The starting design was a 69-residue minibinder that laid two helices across a largely helical surface of its target, a hemerythrin from Comamonadaceae. All structures and binding outcomes described here were computed, and none was measured.

Target sequence: MTRLQWSAALSLDMPAIDDGHQRLVELLDLAHEARDTSLVDRWRDLFTHTALIFEREDRWMNATRFSSGPVHSTQHKVVLQVMSEGLAAGEAGDLATVRQMAGELGQWFANHSQSMDAALALHLRKTGYDPATGVLSMPDDIALAAQGRASPQA

Starting binder sequence: MSSSSETEEERRRRRRRLSPARRELFRMVIRMLIEAPDDSGPDDYEKATEIWQKLLEKFRKFRERMKQQ

Predicted structure:
Amino acid sequence: MTRLQWSAALSLDMPAIDDGHQRLVELLDLAHEARDTSLVDRWRDLFTHTALIFEREDRWMNATRFSSGPVHSTQHKVVLQVMSEGLAAGEAGDLATVRQMAGELGQWFANHSQSMDAALALHLRKTGYDPATGVLSMPDDIALAAQGRASPQA
Amino acid sequence: MSSSSETEEERRRRRRRLSPARRELFRMVIRMLIEAPDDSGPDDYEKATEIWQKLLEKFRKFRERMKQQ
Repeated sequence: MTRLQWSAALSLDMPAIDDGHQRLVELLDLAHEARDTSLVDRWRDLFTHTALIFEREDRWMNATRFSSGPVHSTQHKVVLQVMSEGLAAGEAGDLATVRQMAGELGQWFANHSQSMDAALALHLRKTGYDPATGVLSMPDDIALAAQGRASPQA
Repeated sequence: MSSSSETEEERRRRRRRLSPARRELFRMVIRMLIEAPDDSGPDDYEKATEIWQKLLEKFRKFRERMKQQ
């Protein structure tokens, strides 16, 4: 099992997504290298950041009515639930669970980012959504497309 | 769950009992997330919802089993 490392292959060429993803990989590495005395704190940092980037992505999918948003957001909810269970286990002294979770979170994240997040990045580009401002460049077309209706005037 | 007077040995014993089961559940959940169908249409959305409801039920059953131990 190879530890996840940040590289150009993970970039989705969208700074709003890439910055959060790169920080997640950095925090994951810190958890991997953490001593037993700091592991729970590093996992909490990772959990907090992961929750933040998931909340942002969920917000973007909602604002643009991304058709895959419900499936994507459900993965976010399940992962956060698992991570919160790991945090509780670590706080109770079960460090082995936290270390296994760090390895498996990396596997999930590599797969999820290259599939669902890549689709999200493509969708945000097509709709002209600016994550920094929340502004859509073609709001009428996005609203119709997000509702599953085609617009011939796109 | 023990009170605040729980000994260190009692905490270690509880951890030994719960840790393997929790790790097995987590591994299974992560595998299911990785293997879940990609979004490719309306049928995939309904399939994903069914998968997530099954996962939530597994969490509920796991918690119930832990309360009985």

On binder helix 1, F26, V29, I30, L33 and I34 covered a mostly nonpolar target patch that included V78, V82, M101 and W108. Nearby, binder S19, R22, R23 and R27 made polar contacts with target D94, T97, Q100 and E104. Helix 2 ran from target V71 to E85, presenting Y45, A48, W52, L55, F59 and R63. Each mutant was made from, and compared with, the best design up to that point, termed the baseline. All substitutions were in the binder.

The R22L+F26M mutant was predicted to engage the target less strongly than the baseline did. R22 had formed a salt bridge with target D94 and rested on A89 and T97, while F26 had covered target V82 and M101. The mutant had no reliable pose. Losing either the charge or the aromatic ring could have been responsible.

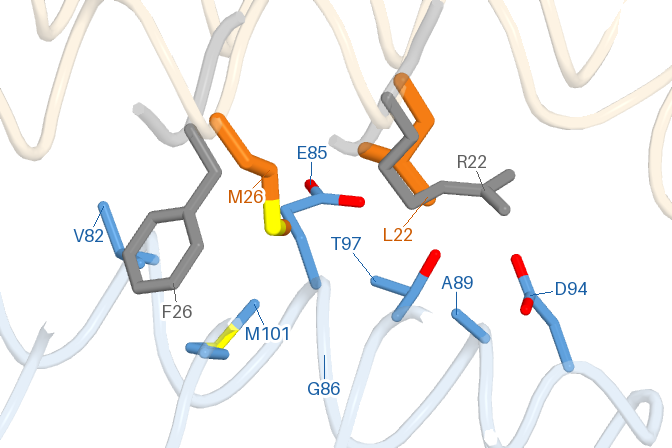
R22L+F26M near target V82, D94, T97 and M101, with old side chains gray, new ones orange and target residues blue. Throughout, dashed lines are the polar contacts of just the one model drawn; some don't hold up in repeat predictions, and the text doesn't count them.

Following R23M, the modelled complex showed impaired binding. R23 had lain against target A96, T97 and Q100, with a backbone hydrogen bond to Q100. Methionine retains much of arginine's length, yet no placement was dependable, suggesting that this partly polar site needed a polar tip.

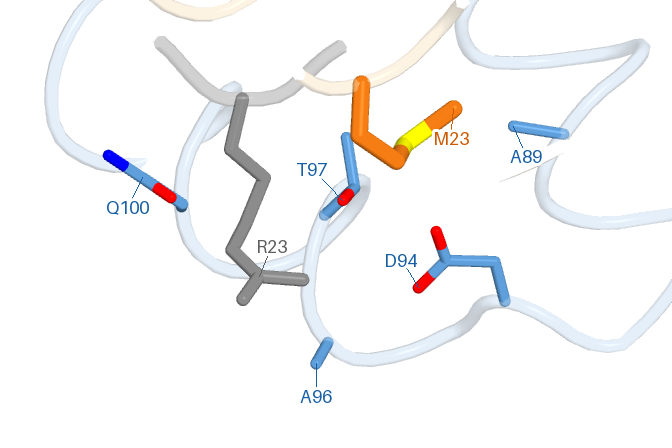
R23M beside target A96, T97 and Q100.

With R63M in place, predicted engagement was worse than the baseline's. R63 had formed a salt bridge with target E85, which neutral methionine cannot do. The binder's position became uncertain, so this charge pair probably helped to hold helix 2.

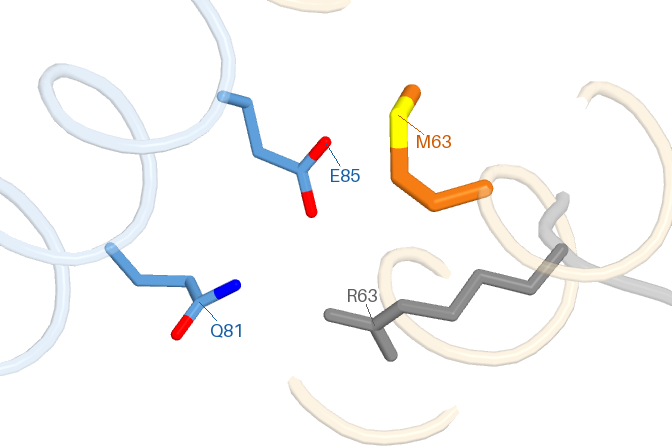
R63M, overlaid on the earlier pose, with target Q81 and E85.

Making I30T+D38N lowered predicted binding. I30 had leaned on target E104 and W108, whereas D38, in the loop, only grazed target S115. No clear pose emerged. Placing a small, polar threonine beside the tryptophan seemed the likelier cause, although the substitutions were not separated.

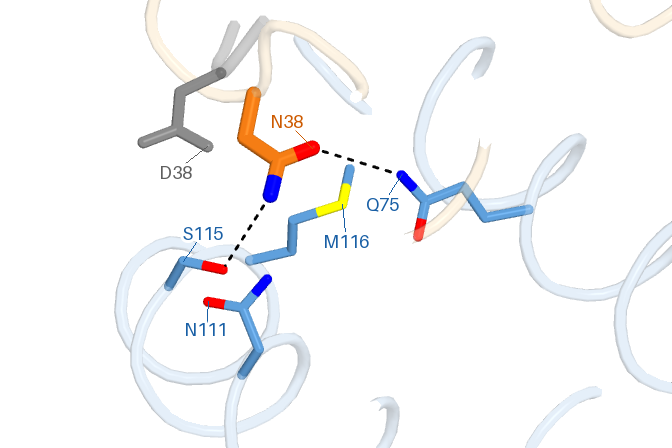
D38N near target N111, S115 and M116.

The I34E+A48V+L55M mutant was expected to bind less strongly than the baseline. I34 had contacted target Q107, W108 and N111, A48 had touched V71, and L55 had touched V78. The mutant could not be placed reliably. A carboxylate may have suited the W108 surface poorly, but the two changes on helix 2 could also have contributed.

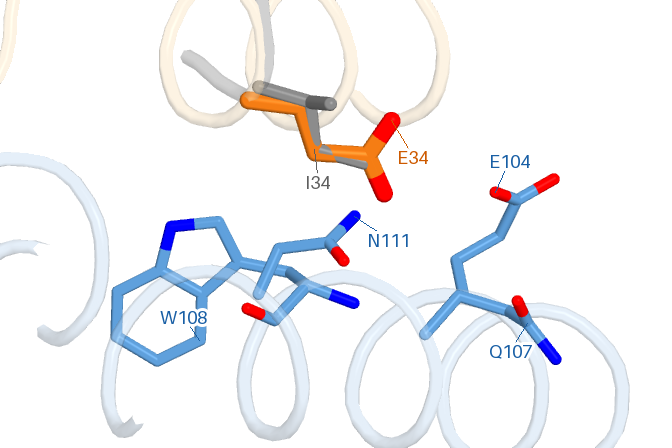
I34E among target E104, Q107, W108 and N111.

After R27Q+L33V, computed binding was impaired. R27 had paired with target E104, and L33 had spanned target Q75, V78 and W108, with a backbone hydrogen bond to Q75. The pose was left unresolved. Glutamine removed the charge, while valine is shorter and less suited to helices than leucine, so either might explain the decline.

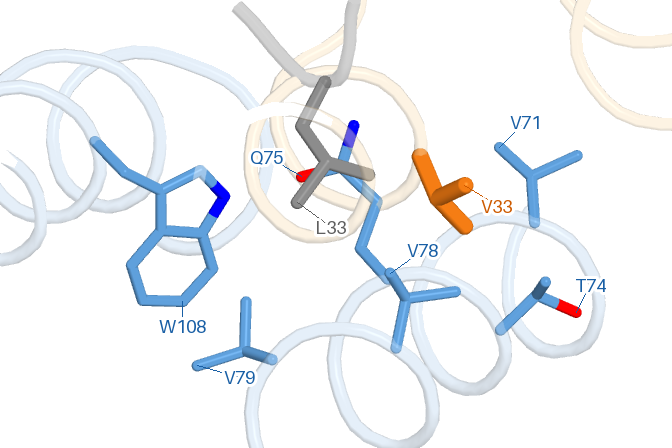
L33V, overlaid on the earlier pose, with target Q75, V78 and W108.

With R22K+W52D, the target was predicted to be engaged worse than by the baseline. Lysine kept the charge that had paired with target D94, but aspartate replaced a large ring lying on target T74 and V78. No trustworthy pose was obtained. Loss of that ring was a plausible cause, though an effect of lysine was not excluded.

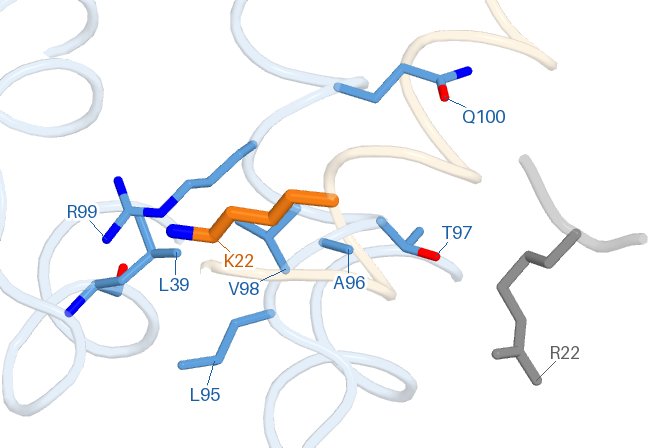
R22K, overlaid on the earlier pose, near target A96, T97 and Q100.

Introducing D38I left predicted binding about the same. Isoleucine settled against target S115, which aspartate had scarcely reached. Elsewhere, binder R23 took over the salt bridge to target D94 from R22, and binder I30 lost contact with target W108. The added loop contact brought no evident net benefit, and the starting design remained the baseline.

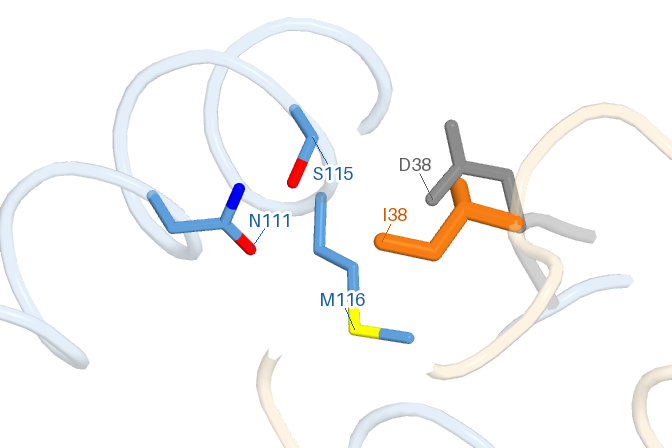
D38I beside target N111, S115 and M116.

The I30F+F59I mutant engaged the target more strongly than the baseline in the prediction. Whereas I30 had reached target E104 and W108, F30 also reached V82, M101 and L105. I59 did not steadily maintain the contacts of F59 with target Q81 and V82, and binder A48 slipped from target V71. The larger ring at position 30 plausibly filled the hydrophobic patch better, although it was not tested alone. Both substitutions were carried forward.

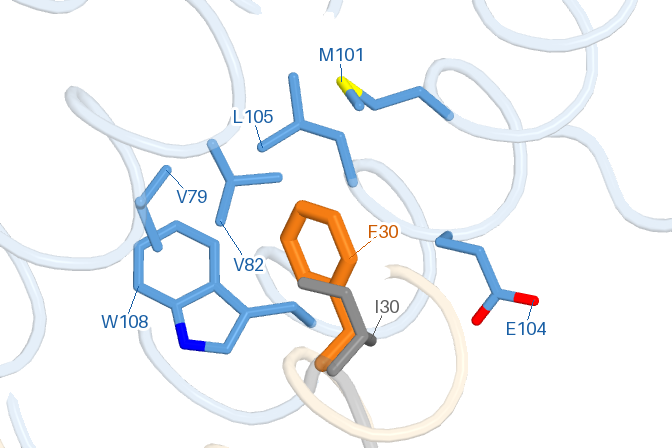
I30F among target V82, M101, E104, L105 and W108.

Following R23Q+Y45D+A48R, modelled binding improved. Q23 preserved the contacts with target T97 and Q100, including the backbone hydrogen bond, consistent with a need for polarity rather than charge. D45 met target V71, where Y45 had no longer held a steady contact, and R48, like alanine, only brushed V71. Binder T49, W52 and L56 gained contacts with target T74, M116 and K77, respectively. Helix 2 may therefore have seated better, but no single substitution could be credited. All three entered the baseline.

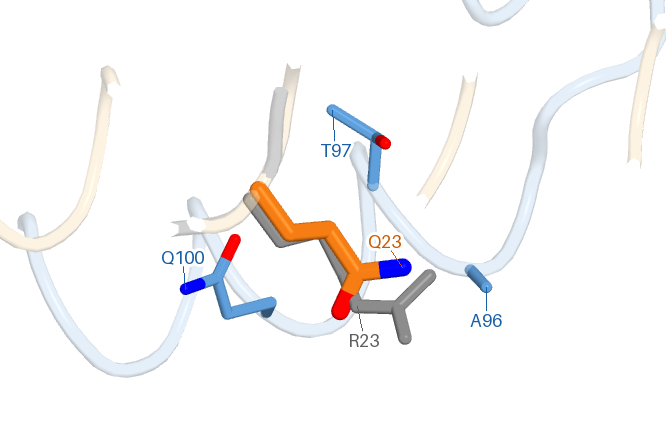
R23Q beside target A96, T97 and Q100.

With F30N+T49L in place, predicted engagement was far worse than the baseline's. F30 had bridged target V82, M101, E104, L105 and W108, while T49 had touched only T74. The mutant had no dependable placement. As with threonine earlier, a small polar residue at position 30 probably left the hydrophobic patch unfilled, though both came with a second substitution.

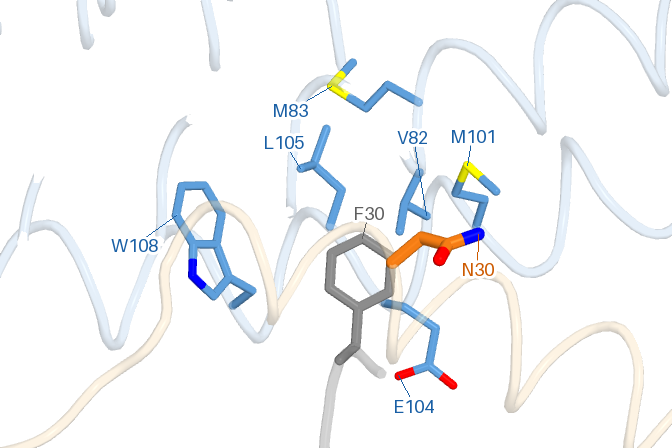
F30N, overlaid on the earlier pose, with target V82, M101, L105 and W108.

Making S19M+R27L sharply reduced predicted binding. S19 had hydrogen-bonded to target D94 and T97, whereas R27 by then made only glancing contact with Q100 and E104. The pose became uncertain. Methionine is bulkier than serine and lacks its hydroxyl, which made position 19 the more likely source of the loss.

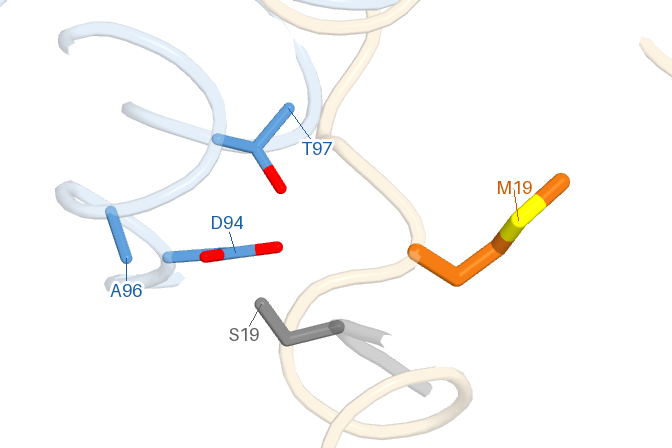
S19M, overlaid on the earlier pose, with target D94, A96 and T97.

The D45L mutant was computed to bind less strongly than the baseline. Leucine added target P70 to the existing V71 contact, and binder R27 regained its salt bridge with target E104. However, binder T49 left target T74, and binder W52 exchanged target V71 and Q75 for V78. Extra hydrophobic contact at this edge apparently came at the expense of the seating of helix 2.

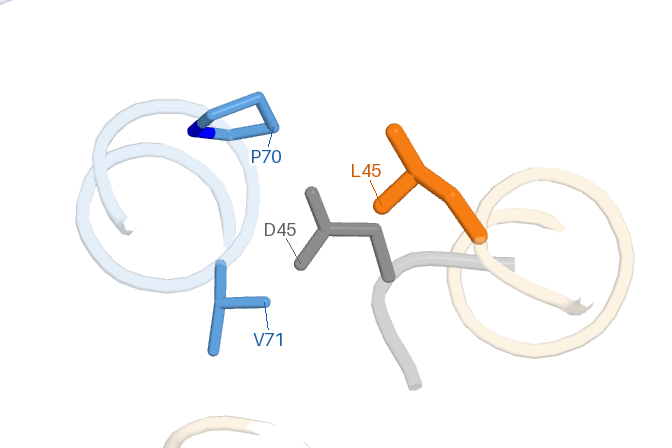
D45L with target P70 and V71, the old binder overlaid on the new pose.

After R15A, the complex showed improved predicted binding. R15 had rested on target G93, and alanine lay against A92 instead. Binder Q23 gained target A96, while binder F30 lost target M101. A small, helix-favoring residue may have fitted this edge more easily, but the modest contact changes did not clearly explain the gain. R15A was retained.

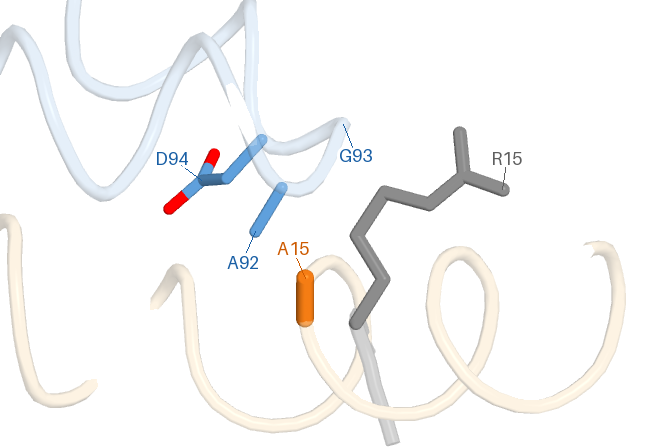
R15A near target A92, G93 and D94.

With R12F+S19M, the target was expected to be engaged far worse than by the baseline. F12 lay on target G93, which R12 had only skimmed. M19 touched target D94 but made neither of serine's hydrogen bonds to D94 and T97. Binder R22 and Q23 also lost contact with target T97 and A96, respectively, and binder L33 lost its hydrogen bond to Q75. Two large declines sharing S19M pointed to the serine as important, without isolating it.

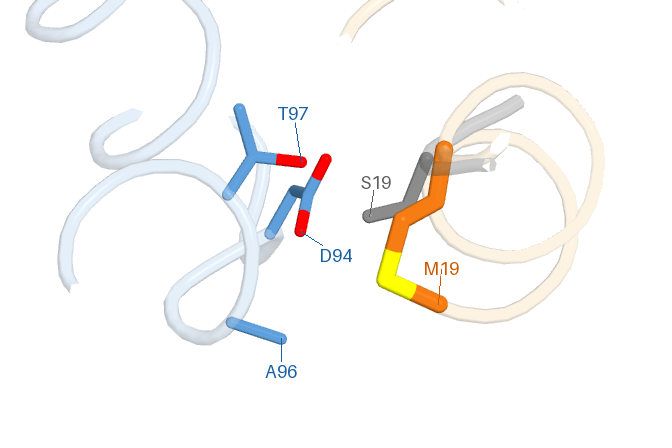
S19M beside target D94, A96 and T97.

Introducing R22M+R48V+L56V lowered computed binding. M22 hardly reached target T97 and lacked arginine's A89 contact and D94 salt bridge. V48 preserved contact with target V71, and V56 with V78 and Q81, although binder W52 left V71. The clearest loss was at position 22, but two valines might also have disfavored helix 2.

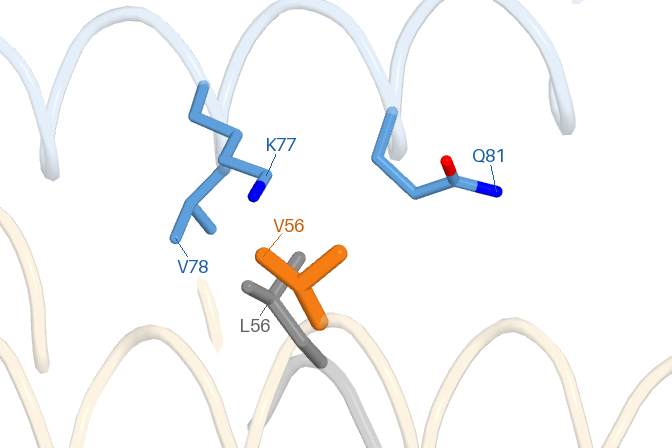
L56V beside target K77, V78 and Q81.

The Q23N+L33F mutant was predicted to engage the target far less strongly than the baseline did. Q23 had reached target A96, T97 and Q100, and L33 had fitted among target Q75, V78 and W108. No reliable pose was found. Asparagine may have been too short, or phenylalanine too bulky, for its site.

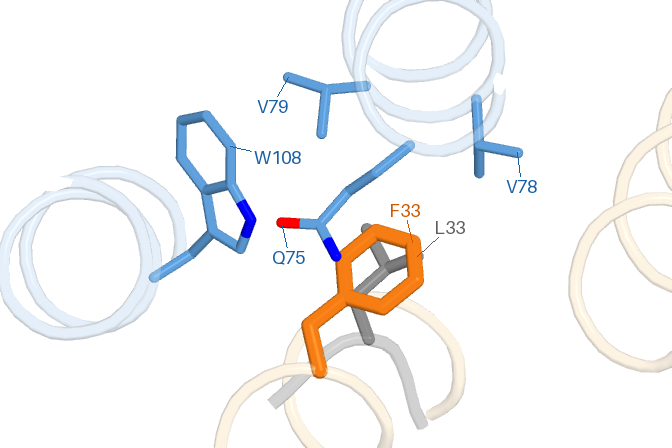
L33F among target Q75, V78, V79 and W108.

Following I34S+I59R, modelled binding was impaired. S34 retained only faint contact with target W108 and N111 and none with Q107. I59 had by then settled on target Q81 and E85, but R59 found no steady partner despite the nearby acid. The pose shifted, with binder D45 and W52 both leaving target V71. Reduced nonpolar packing at either substituted position could have loosened the fit.

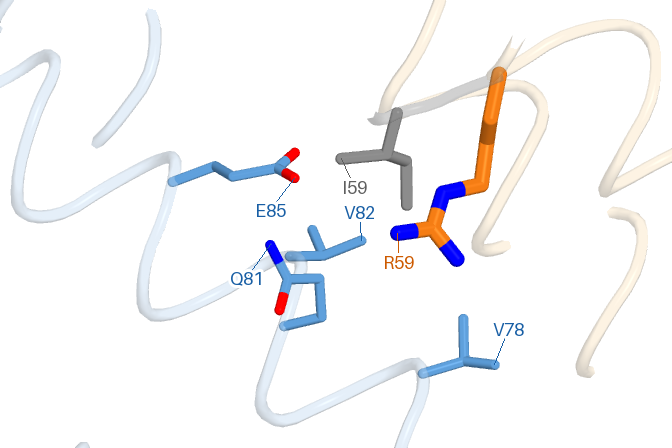
I59R near target V78, Q81, V82 and E85.

With R11Y+W52Y in place, predicted engagement was better than the baseline's. Y11 lay against target A92, which R11 had barely reached. Y52 kept tryptophan's contacts with target V71, T74 and Q75 and added a hydrogen bond to Q75. Binder R22 switched its salt bridge from target D94 to E85, and binder Q23 gained a hydrogen bond to target T97. Tyrosine's combination of ring and hydroxyl plausibly suited the mixed surface facing position 52, although Y11 may have shared in the gain. Both substitutions were kept.

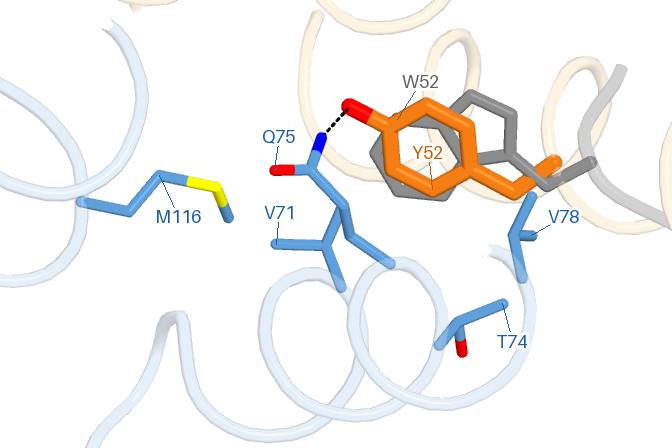
W52Y among target V71, T74, Q75 and V78.

The best design overall thus carried R11Y+R15A+R23Q+I30F+Y45D+A48R+W52Y+F59I. It was predicted to bind far better than the starting design, and its interface was modelled with confidence.

Final binder sequence: MSSSSETEEEYRRRARRLSPARQELFRMVFRMLIEAPDDSGPDDDEKRTEIYQKLLEKIRKFRERMKQQ

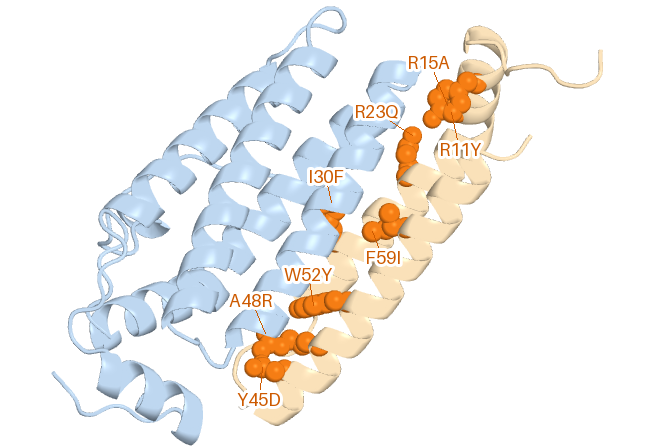
The final complex, with the target pale blue, the binder pale orange and side chains differing from the start as orange spheres.

Taken together, the predictions favored a hydrophobic core on binder helix 1, with aromatic F26 and F30 over target V82 and its neighbors, and aliphatic L33 and I34 against target W108. Around this core they favored a small hydrogen-bonding residue at binder position 19 for target D94 and T97, a long polar one at 23 for T97 and Q100, and arginines at 22 and 63 within reach of the acids D94 and E85. On helix 2, the preferred arrangement placed tyrosine at 52 against target V71, T74 and Q75, with aliphatic residues at 55, 56 and 59 along V78, Q81 and V82. At the margins, alanine was favored over arginine at 15, and aspartate over leucine at 45.

The predictions disfavored small or charged polar residues at binder positions 30, 34 and 52, methionine in place of the polar residues at 19, 22, 23 and 63, and resizing L33. Of these, only the methionines at 23 and 63 were tested singly, so the rest remained inferences from combined substitutions. Added hydrophobic contact at positions 38 and 45 gave no predicted advantage.